Researcher: What surface does the binder cover on this STAS domain-containing protein from Propionispora?

Modeller: A largely hydrophobic helix face, with the neighbouring strand and loops. Every structure and outcome here is computed, and none is measured in an assay.

Researcher: The target sequence is: MSIWSKLDFRQVTITVSGEMFAEHVDMLKHNLLDRLQYGYHRVLLDMNSVREFPVSLIAVLAELRQRFAKHGGELVIDYQNGMIREWDS

The starting nanobody, numbered sequentially along its chain, is: QVQLVESGGGLVQAGASLRLSCAASGSISSSDIVAAGWYRQAPGKQRELVAAISWSSPKTNYADSVKGRFTISRDRAKNMVYLQMNSLKPEDTAVYYCNFFYVEGGGLDDSWGQGTQVTVSS

How do they meet?

Modeller: The nanobody's framework and CDR loops lie against the helix around the target's Val55 to Gln66, and CDR3 runs beside the strand at its Ile77. Each round makes swaps in the parent, meaning the best nanobody so far, and is compared with it.

Researcher: Take leucine in place of Ser56 and isoleucine in place of Phe101. The serine has no steady contact, while the ring packs on the target's Ile58, Leu61, Ala62, Arg65 and Ile77. Does this help or hurt?

Modeller: It hurts badly, in the prediction, and no reliable complex emerges. Isoleucine may be unable to fill the ring's space, though either swap could be responsible.

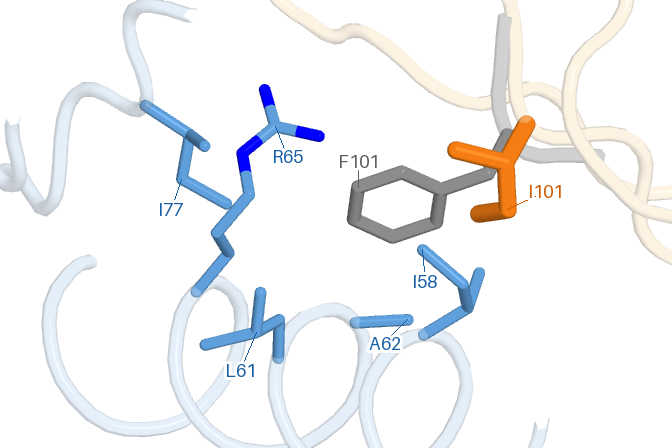
Isoleucine in place of Phe101 by the target's Ile58, Leu61, Ala62, Arg65 and Ile77, with the old side chain gray, the new one orange and the target's residues blue. Throughout, dashed lines are the polar contacts of just the one model drawn; the description keeps to bonds found in a majority of the models.

Researcher: Do arginine in place of Asn99 and isoleucine in place of Val103 improve recognition? Asn99 grazes the target's Ala62, and Val103 has no lasting contact.

Modeller: No, predicted recognition worsens sharply. The binder finds no dependable placement, leaving no contacts to interpret. A long, charged arginine might fit poorly against that helix.

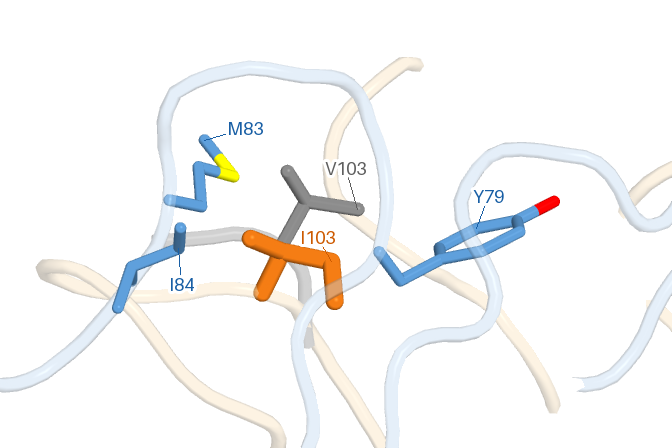
Isoleucine in place of Val103, with the target's Tyr79, Met83 and Ile84.

Researcher: Are valine in place of Ile53 and leucine in place of Phe101 likely to be harmful? Ile53 brushes the target's Val55, and Phe101 spans helix and strand.

Modeller: Yes, predicted to be very harmful, again without a trustworthy pose. Both aliphatic replacements for Phe101 come with this result, suggesting its broad, flat ring matters, although neither is tested alone.

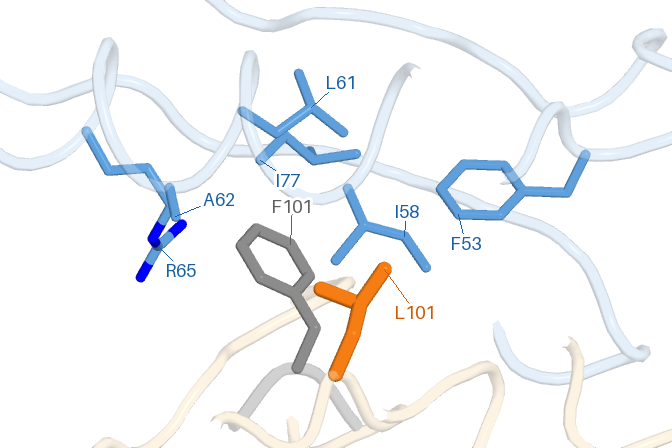
Leucine in place of Phe101, with the target's Phe53, Ile58, Leu61, Ala62, Arg65 and Ile77.

Researcher: Up, down or flat for serine in place of Lys59 and tyrosine in place of Gly107? Lys59 skims the target's Val55, and Gly107 its Ile77, Asp78 and Tyr79.

Modeller: Predicted binding goes up, and both swaps enter the parent. Ser59 still only skims Val55, but Tyr107 packs on the target's Val76 and Asp78. Covering strand surface that glycine cannot reach is a plausible reason, though the serine may contribute.

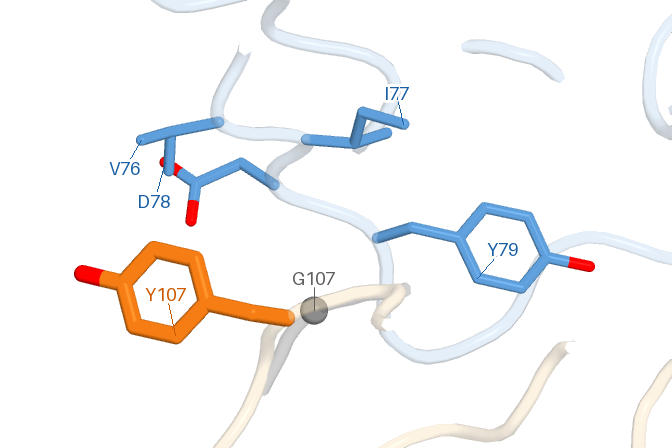
Tyrosine in place of Gly107, along the target's Val76, Ile77, Asp78 and Tyr79.

Researcher: Ile53 lightly touches the target's Val55, and Val103 now packs on its Tyr79. Is binding better with methionine in place of Ile53 and threonine in place of Val103?

Modeller: Better, yes, as modelled, so both carry forward. Met53 remains marginal at Val55, and Thr103 only brushes the target's Tyr79 and Gln80. These contacts don't explain the gain.

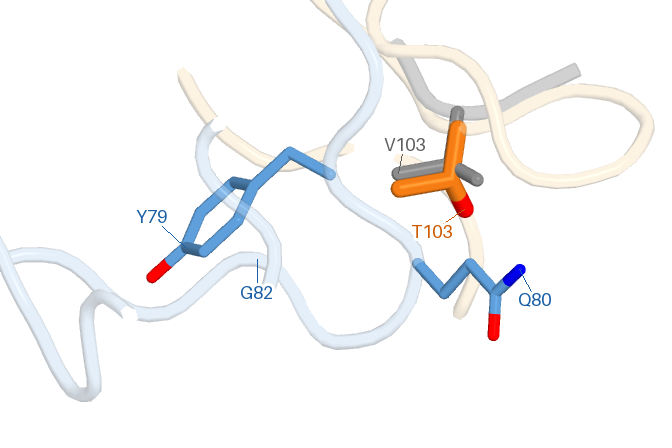
Threonine in place of Val103, near the target's Tyr79, Gln80 and Gly82.

Researcher: Suppose I drop the variant with leucine in place of Ala52 and arginine in place of Thr60. Both old residues graze the target's Val55. Would I miss a better binder?

Modeller: No, drop it; predicted binding falls steeply. Leu52 packs on the target's Val55, Ile58 and Ala59, while Arg60 stays peripheral. But the binder shifts: its Tyr39 and Leu49 lose the target's Ala59, and Phe101 loses the target's Leu61. The added bulk may displace established packing.

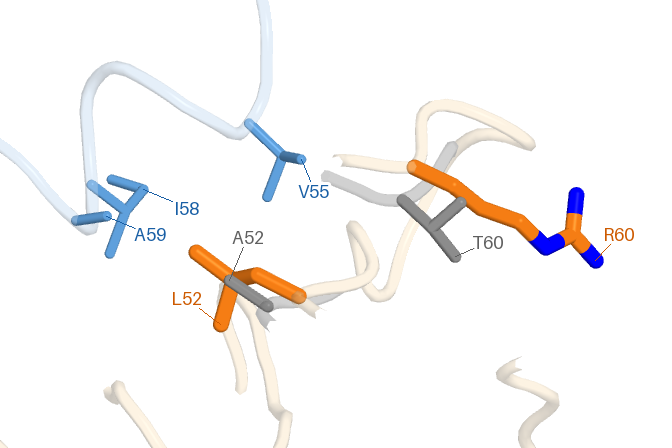
Leucine in place of Ala52 and arginine in place of Thr60, with the target's Val55, Ile58 and Ala59.

Researcher: Do asparagine in place of Ser59 and glutamate in place of Asp110 help or hurt? Ser59 brushes the target's Val55, and Asp110 forms a salt bridge with its Arg65.

Modeller: They hurt predicted binding greatly. Asn59 still brushes Val55 and Glu110 keeps the bridge, but the binder's Phe101 and Trp112 stop packing on the target's Arg65 and Gln66, respectively. Perhaps the longer acid holds the arginine in a less useful position.

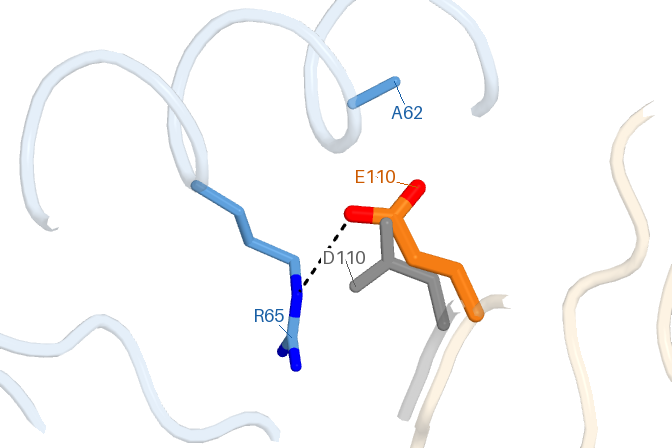
Glutamate in place of Asp110, beside the target's Ala62 and Arg65.

Researcher: Is recognition improved by alanine in place of Val34 and serine in place of Thr60? In this parent, they lie at the fringes of the target's Phe53 and Val55, respectively.

Modeller: No, computed recognition worsens. Ala34 packs on the target's Ile84, Ser60 stays marginal, and the binder's Tyr107 gains the target's Ile77. The contacts offer no clear cause.

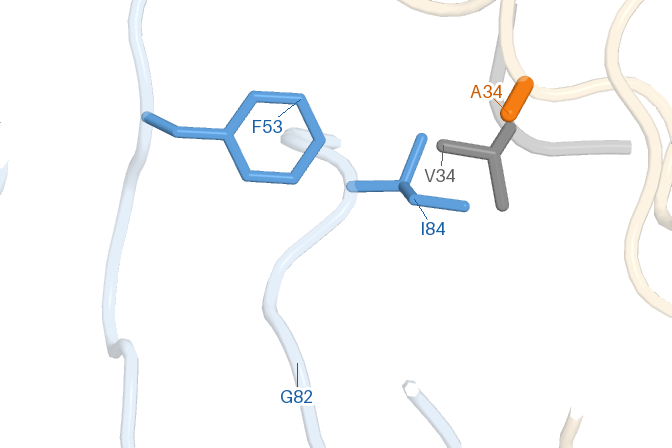
Alanine in place of Val34, with the target's Phe53, Gly82 and Ile84.

Researcher: Is harm likely from glycine in place of Asn99 and valine in place of Gly106? Asn99 skims the target's Ala62, and Gly106 makes a backbone hydrogen bond with its Tyr79.

Modeller: Yes, severe harm is predicted. Gly99 has no steady contact. Val106 keeps the bond and packs on the target's Gln80, yet Phe101 and Trp112 again lose Arg65 and Gln66 on the target helix. Moving a glycine changes where the backbone bends easily, which may reshape CDR3.

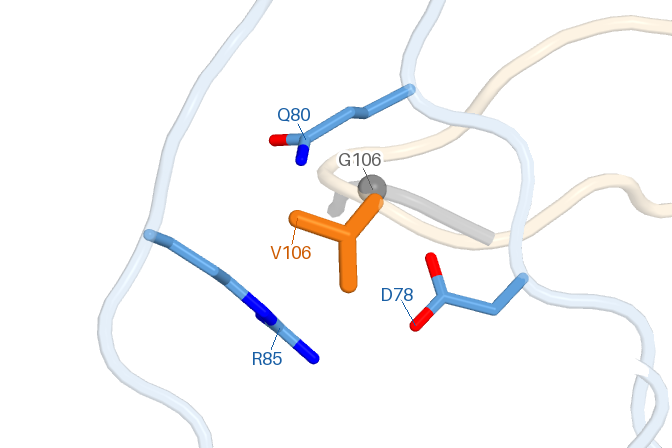
Valine in place of Gly106, with the target's Asp78, Gln80 and Arg85.

Researcher: Asn61 packs on the target's Ser56, and Asp110 pairs with its Arg65. Up, down or flat with leucine in place of Asn61 and threonine in place of Asp110?

Modeller: Far down, by prediction. Leu61 packs on the target's Val55 and Ser56, but Thr110 hardly reaches Arg65. The pose moves, and the binder's Tyr39 and Phe101 lose packing on the helix. Losing the salt bridge is a plausible cause.

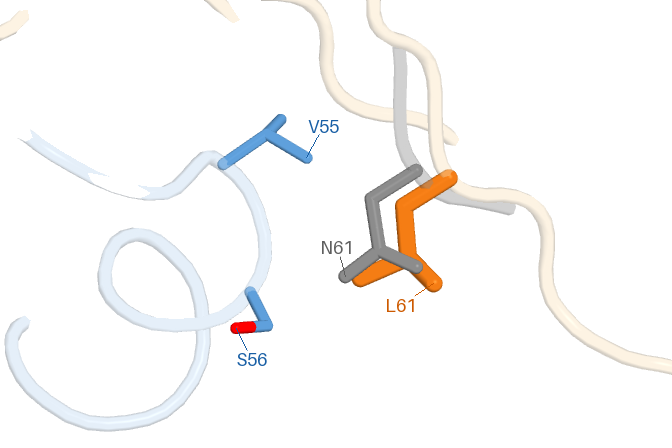
Leucine in place of Asn61, against the target's Val55 and Ser56.

Researcher: Is binding better with tryptophan in place of Ser54 and arginine in place of Asp109? Ser54 grazes the target's Val55, and Asp109 also forms a salt bridge with its Arg65.

Modeller: No, it is predicted to be much worse. Trp54 packs on the target's Phe53, Val55 and Ile58, but Arg109 puts a positive charge beside Arg65, and the pose shifts. Repulsion, the large ring or both could be responsible.

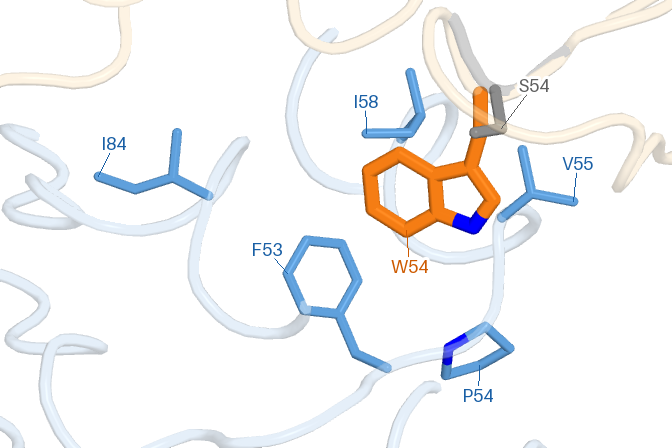
Tryptophan in place of Ser54, with the target's Phe53, Pro54, Val55, Ile58 and Ile84.

Researcher: Suppose I drop phenylalanine in place of Ser54 with leucine in place of Asp109, which alter that same light touch and salt bridge. Would I miss a better binder?

Modeller: Yes, keep it; predicted binding improves, making this the parent. Phe54 packs on the target's Phe53, Pro54, Val55, Ile58 and Ile84, while Leu109 only brushes Arg65. Burying that hydrophobic patch probably outweighs the lost bridge, especially with Asp110 still paired to the arginine.

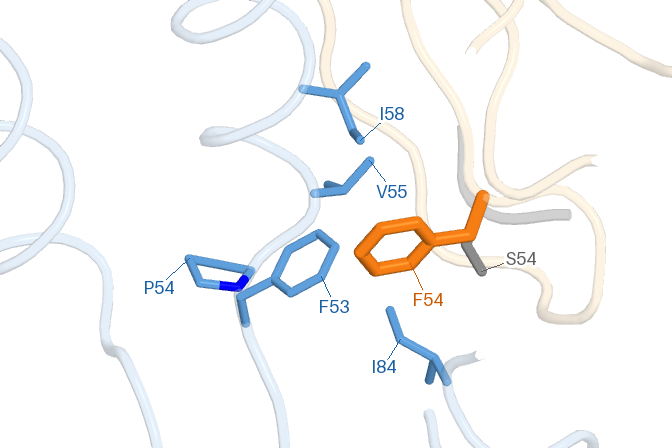
Phenylalanine in place of Ser54, among the target's Phe53, Pro54, Val55, Ile58 and Ile84.

Researcher: Do serine in place of Phe54 and valine in place of Thr103 help or hurt? Phe54 covers that patch, and Thr103 skims the target's Tyr79.

Modeller: They hurt, as modelled. Val103 packs on Tyr79, but Ser54 retains just a slight touch on the target's Val55. That fits a role for hydrophobic packing at 54, although two earlier swaps are undone together.

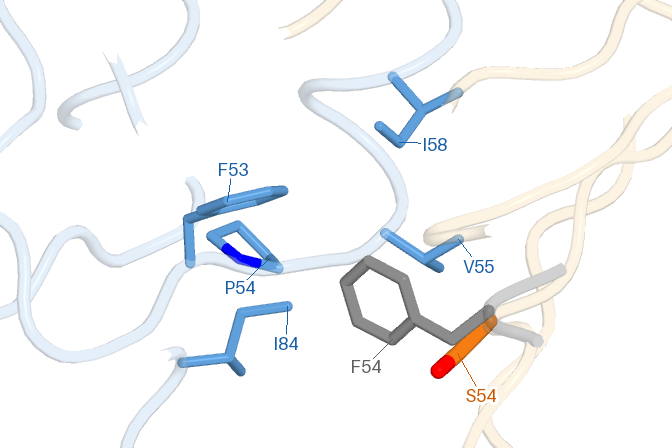
Serine in place of Phe54, with the target's Phe53, Pro54, Val55, Ile58 and Ile84.

Researcher: Do serine in place of Asn61 and leucine in place of Gly106 improve recognition? Asn61 rests on the target's Ser56, and Gly106 now makes backbone hydrogen bonds with its Tyr79 and Gln80.

Modeller: No, predicted recognition declines. Ser61 only grazes the target's Val55 and Ser56. Leu106 keeps the Tyr79 bond but trades the Gln80 bond for packing. As with valine, the side chain may constrain a backbone shape that suits glycine.

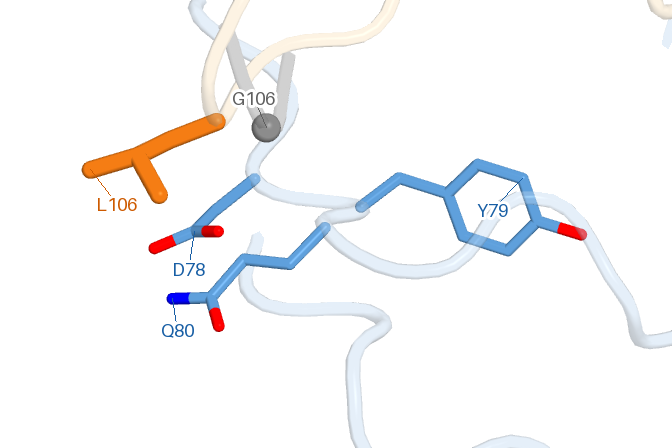
Leucine in place of Gly106, beside the target's Asp78, Tyr79 and Gln80.

Researcher: Are aspartate in place of Ser56 and serine in place of Asp110 likely to be harmful? The binder's Ser56 has no steady partner, while Asp110 bridges to the target's Arg65.

Modeller: Yes, predicted to be very harmful, with no credible complex. Serine removes the remaining salt bridge to Arg65, a likely cost, though the new aspartate may share responsibility.

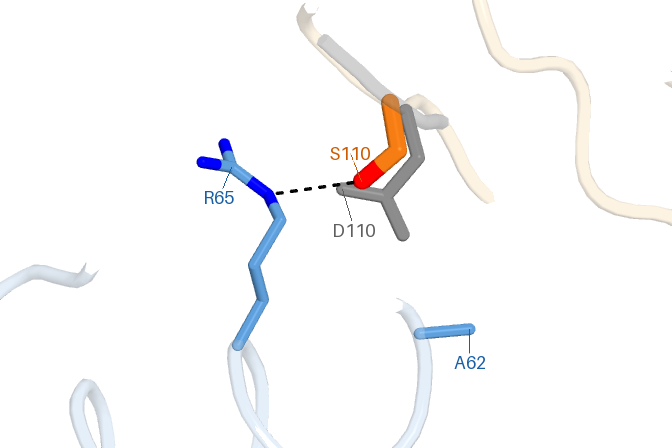
Serine in place of Asp110, with the target's Ala62 and Arg65.

Researcher: Up, down or flat for valine in place of Asn61 and tyrosine in place of Leu109? Asn61 packs on the target's Ser56, and Leu109 brushes its Arg65.

Modeller: Roughly flat in the prediction, so the parent stays. Val61 packs on the target's Val55 instead, and Tyr109 is just as peripheral as leucine. One small contact seems to replace another.

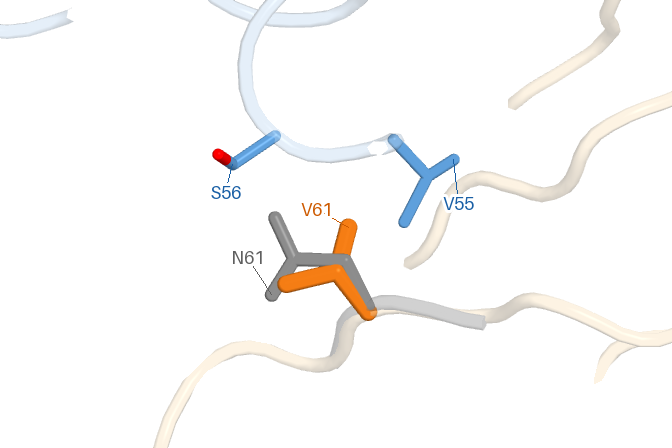
Valine in place of Asn61, near the target's Val55 and Ser56.

Researcher: Is binding better with leucine in place of Phe54 and alanine in place of Ser56? Phe54 covers the hydrophobic patch, and the binder's Ser56 still lacks a steady contact.

Modeller: Not better; predicted binding is about unchanged, and the parent stays. Leu54 packs on the target's Val55 and Ile58, Ala56 finds no partner, and the binder's Asn61 moves from the target's Ser56 to Val55. Covering Val55 and Ile58 may supply most of the benefit at 54.

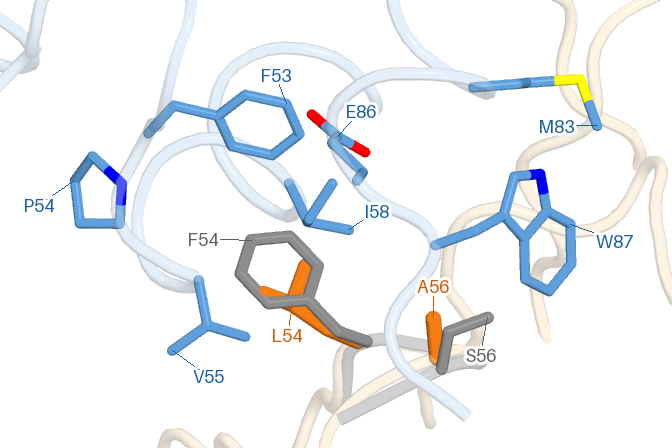
Leucine in place of Phe54 and alanine in place of Ser56, with the target's Phe53, Pro54, Val55, Ile58, Met83, Glu86 and Trp87.

Researcher: Which design is best overall?

Modeller: The parent carrying Met53, Phe54, Ser59, Thr103, Tyr107 and Leu109. It is predicted to bind far better than the start, with a confidently modelled interface. Its sequence is: QVQLVESGGGLVQAGASLRLSCAASGSISSSDIVAAGWYRQAPGKQRELVAAMFWSSPSTNYADSVKGRFTISRDRAKNMVYLQMNSLKPEDTAVYYCNFFYTEGGYLLDSWGQGTQVTVSS

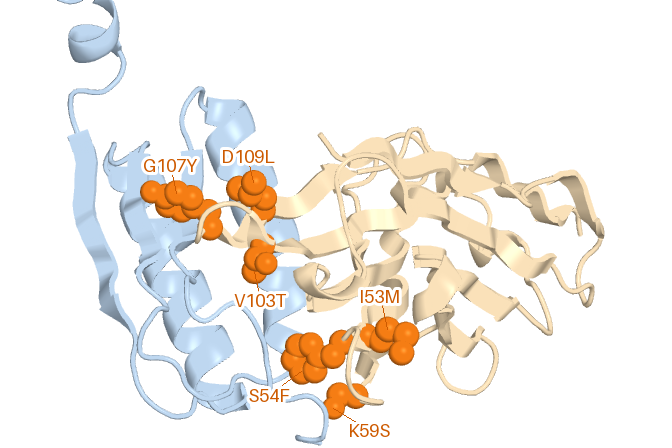
The whole final complex, with the target pale blue, the binder pale orange and side chains that differ from the start as orange spheres.

Researcher: So what does this target want from a binder?

Modeller: With the caution that every swap comes paired, the predictions favor hydrophobic cover on the helix. That means the binder's Phe101 over the target's Ile58, Leu61, Ala62 and Arg65, and phenylalanine or leucine at binder position 54 against the target's Val55 and Ile58. The framework's Tyr39, Leu49 and Trp112 complete that cover.

Along the target's strand, they favor the binder's Gly106 and Leu108 for backbone hydrogen bonds, with Tyr107 packing between them. The target's Arg65 appears to want Asp110 specifically, since even glutamate accompanies a large predicted loss, whereas binder position 109 tolerates leucine or tyrosine.

They disfavor positive charge beside Arg65, side chains at binder position 106, aliphatic replacements for Phe101, and added bulk, such as leucine at 52, whose new contacts come at the expense of established packing.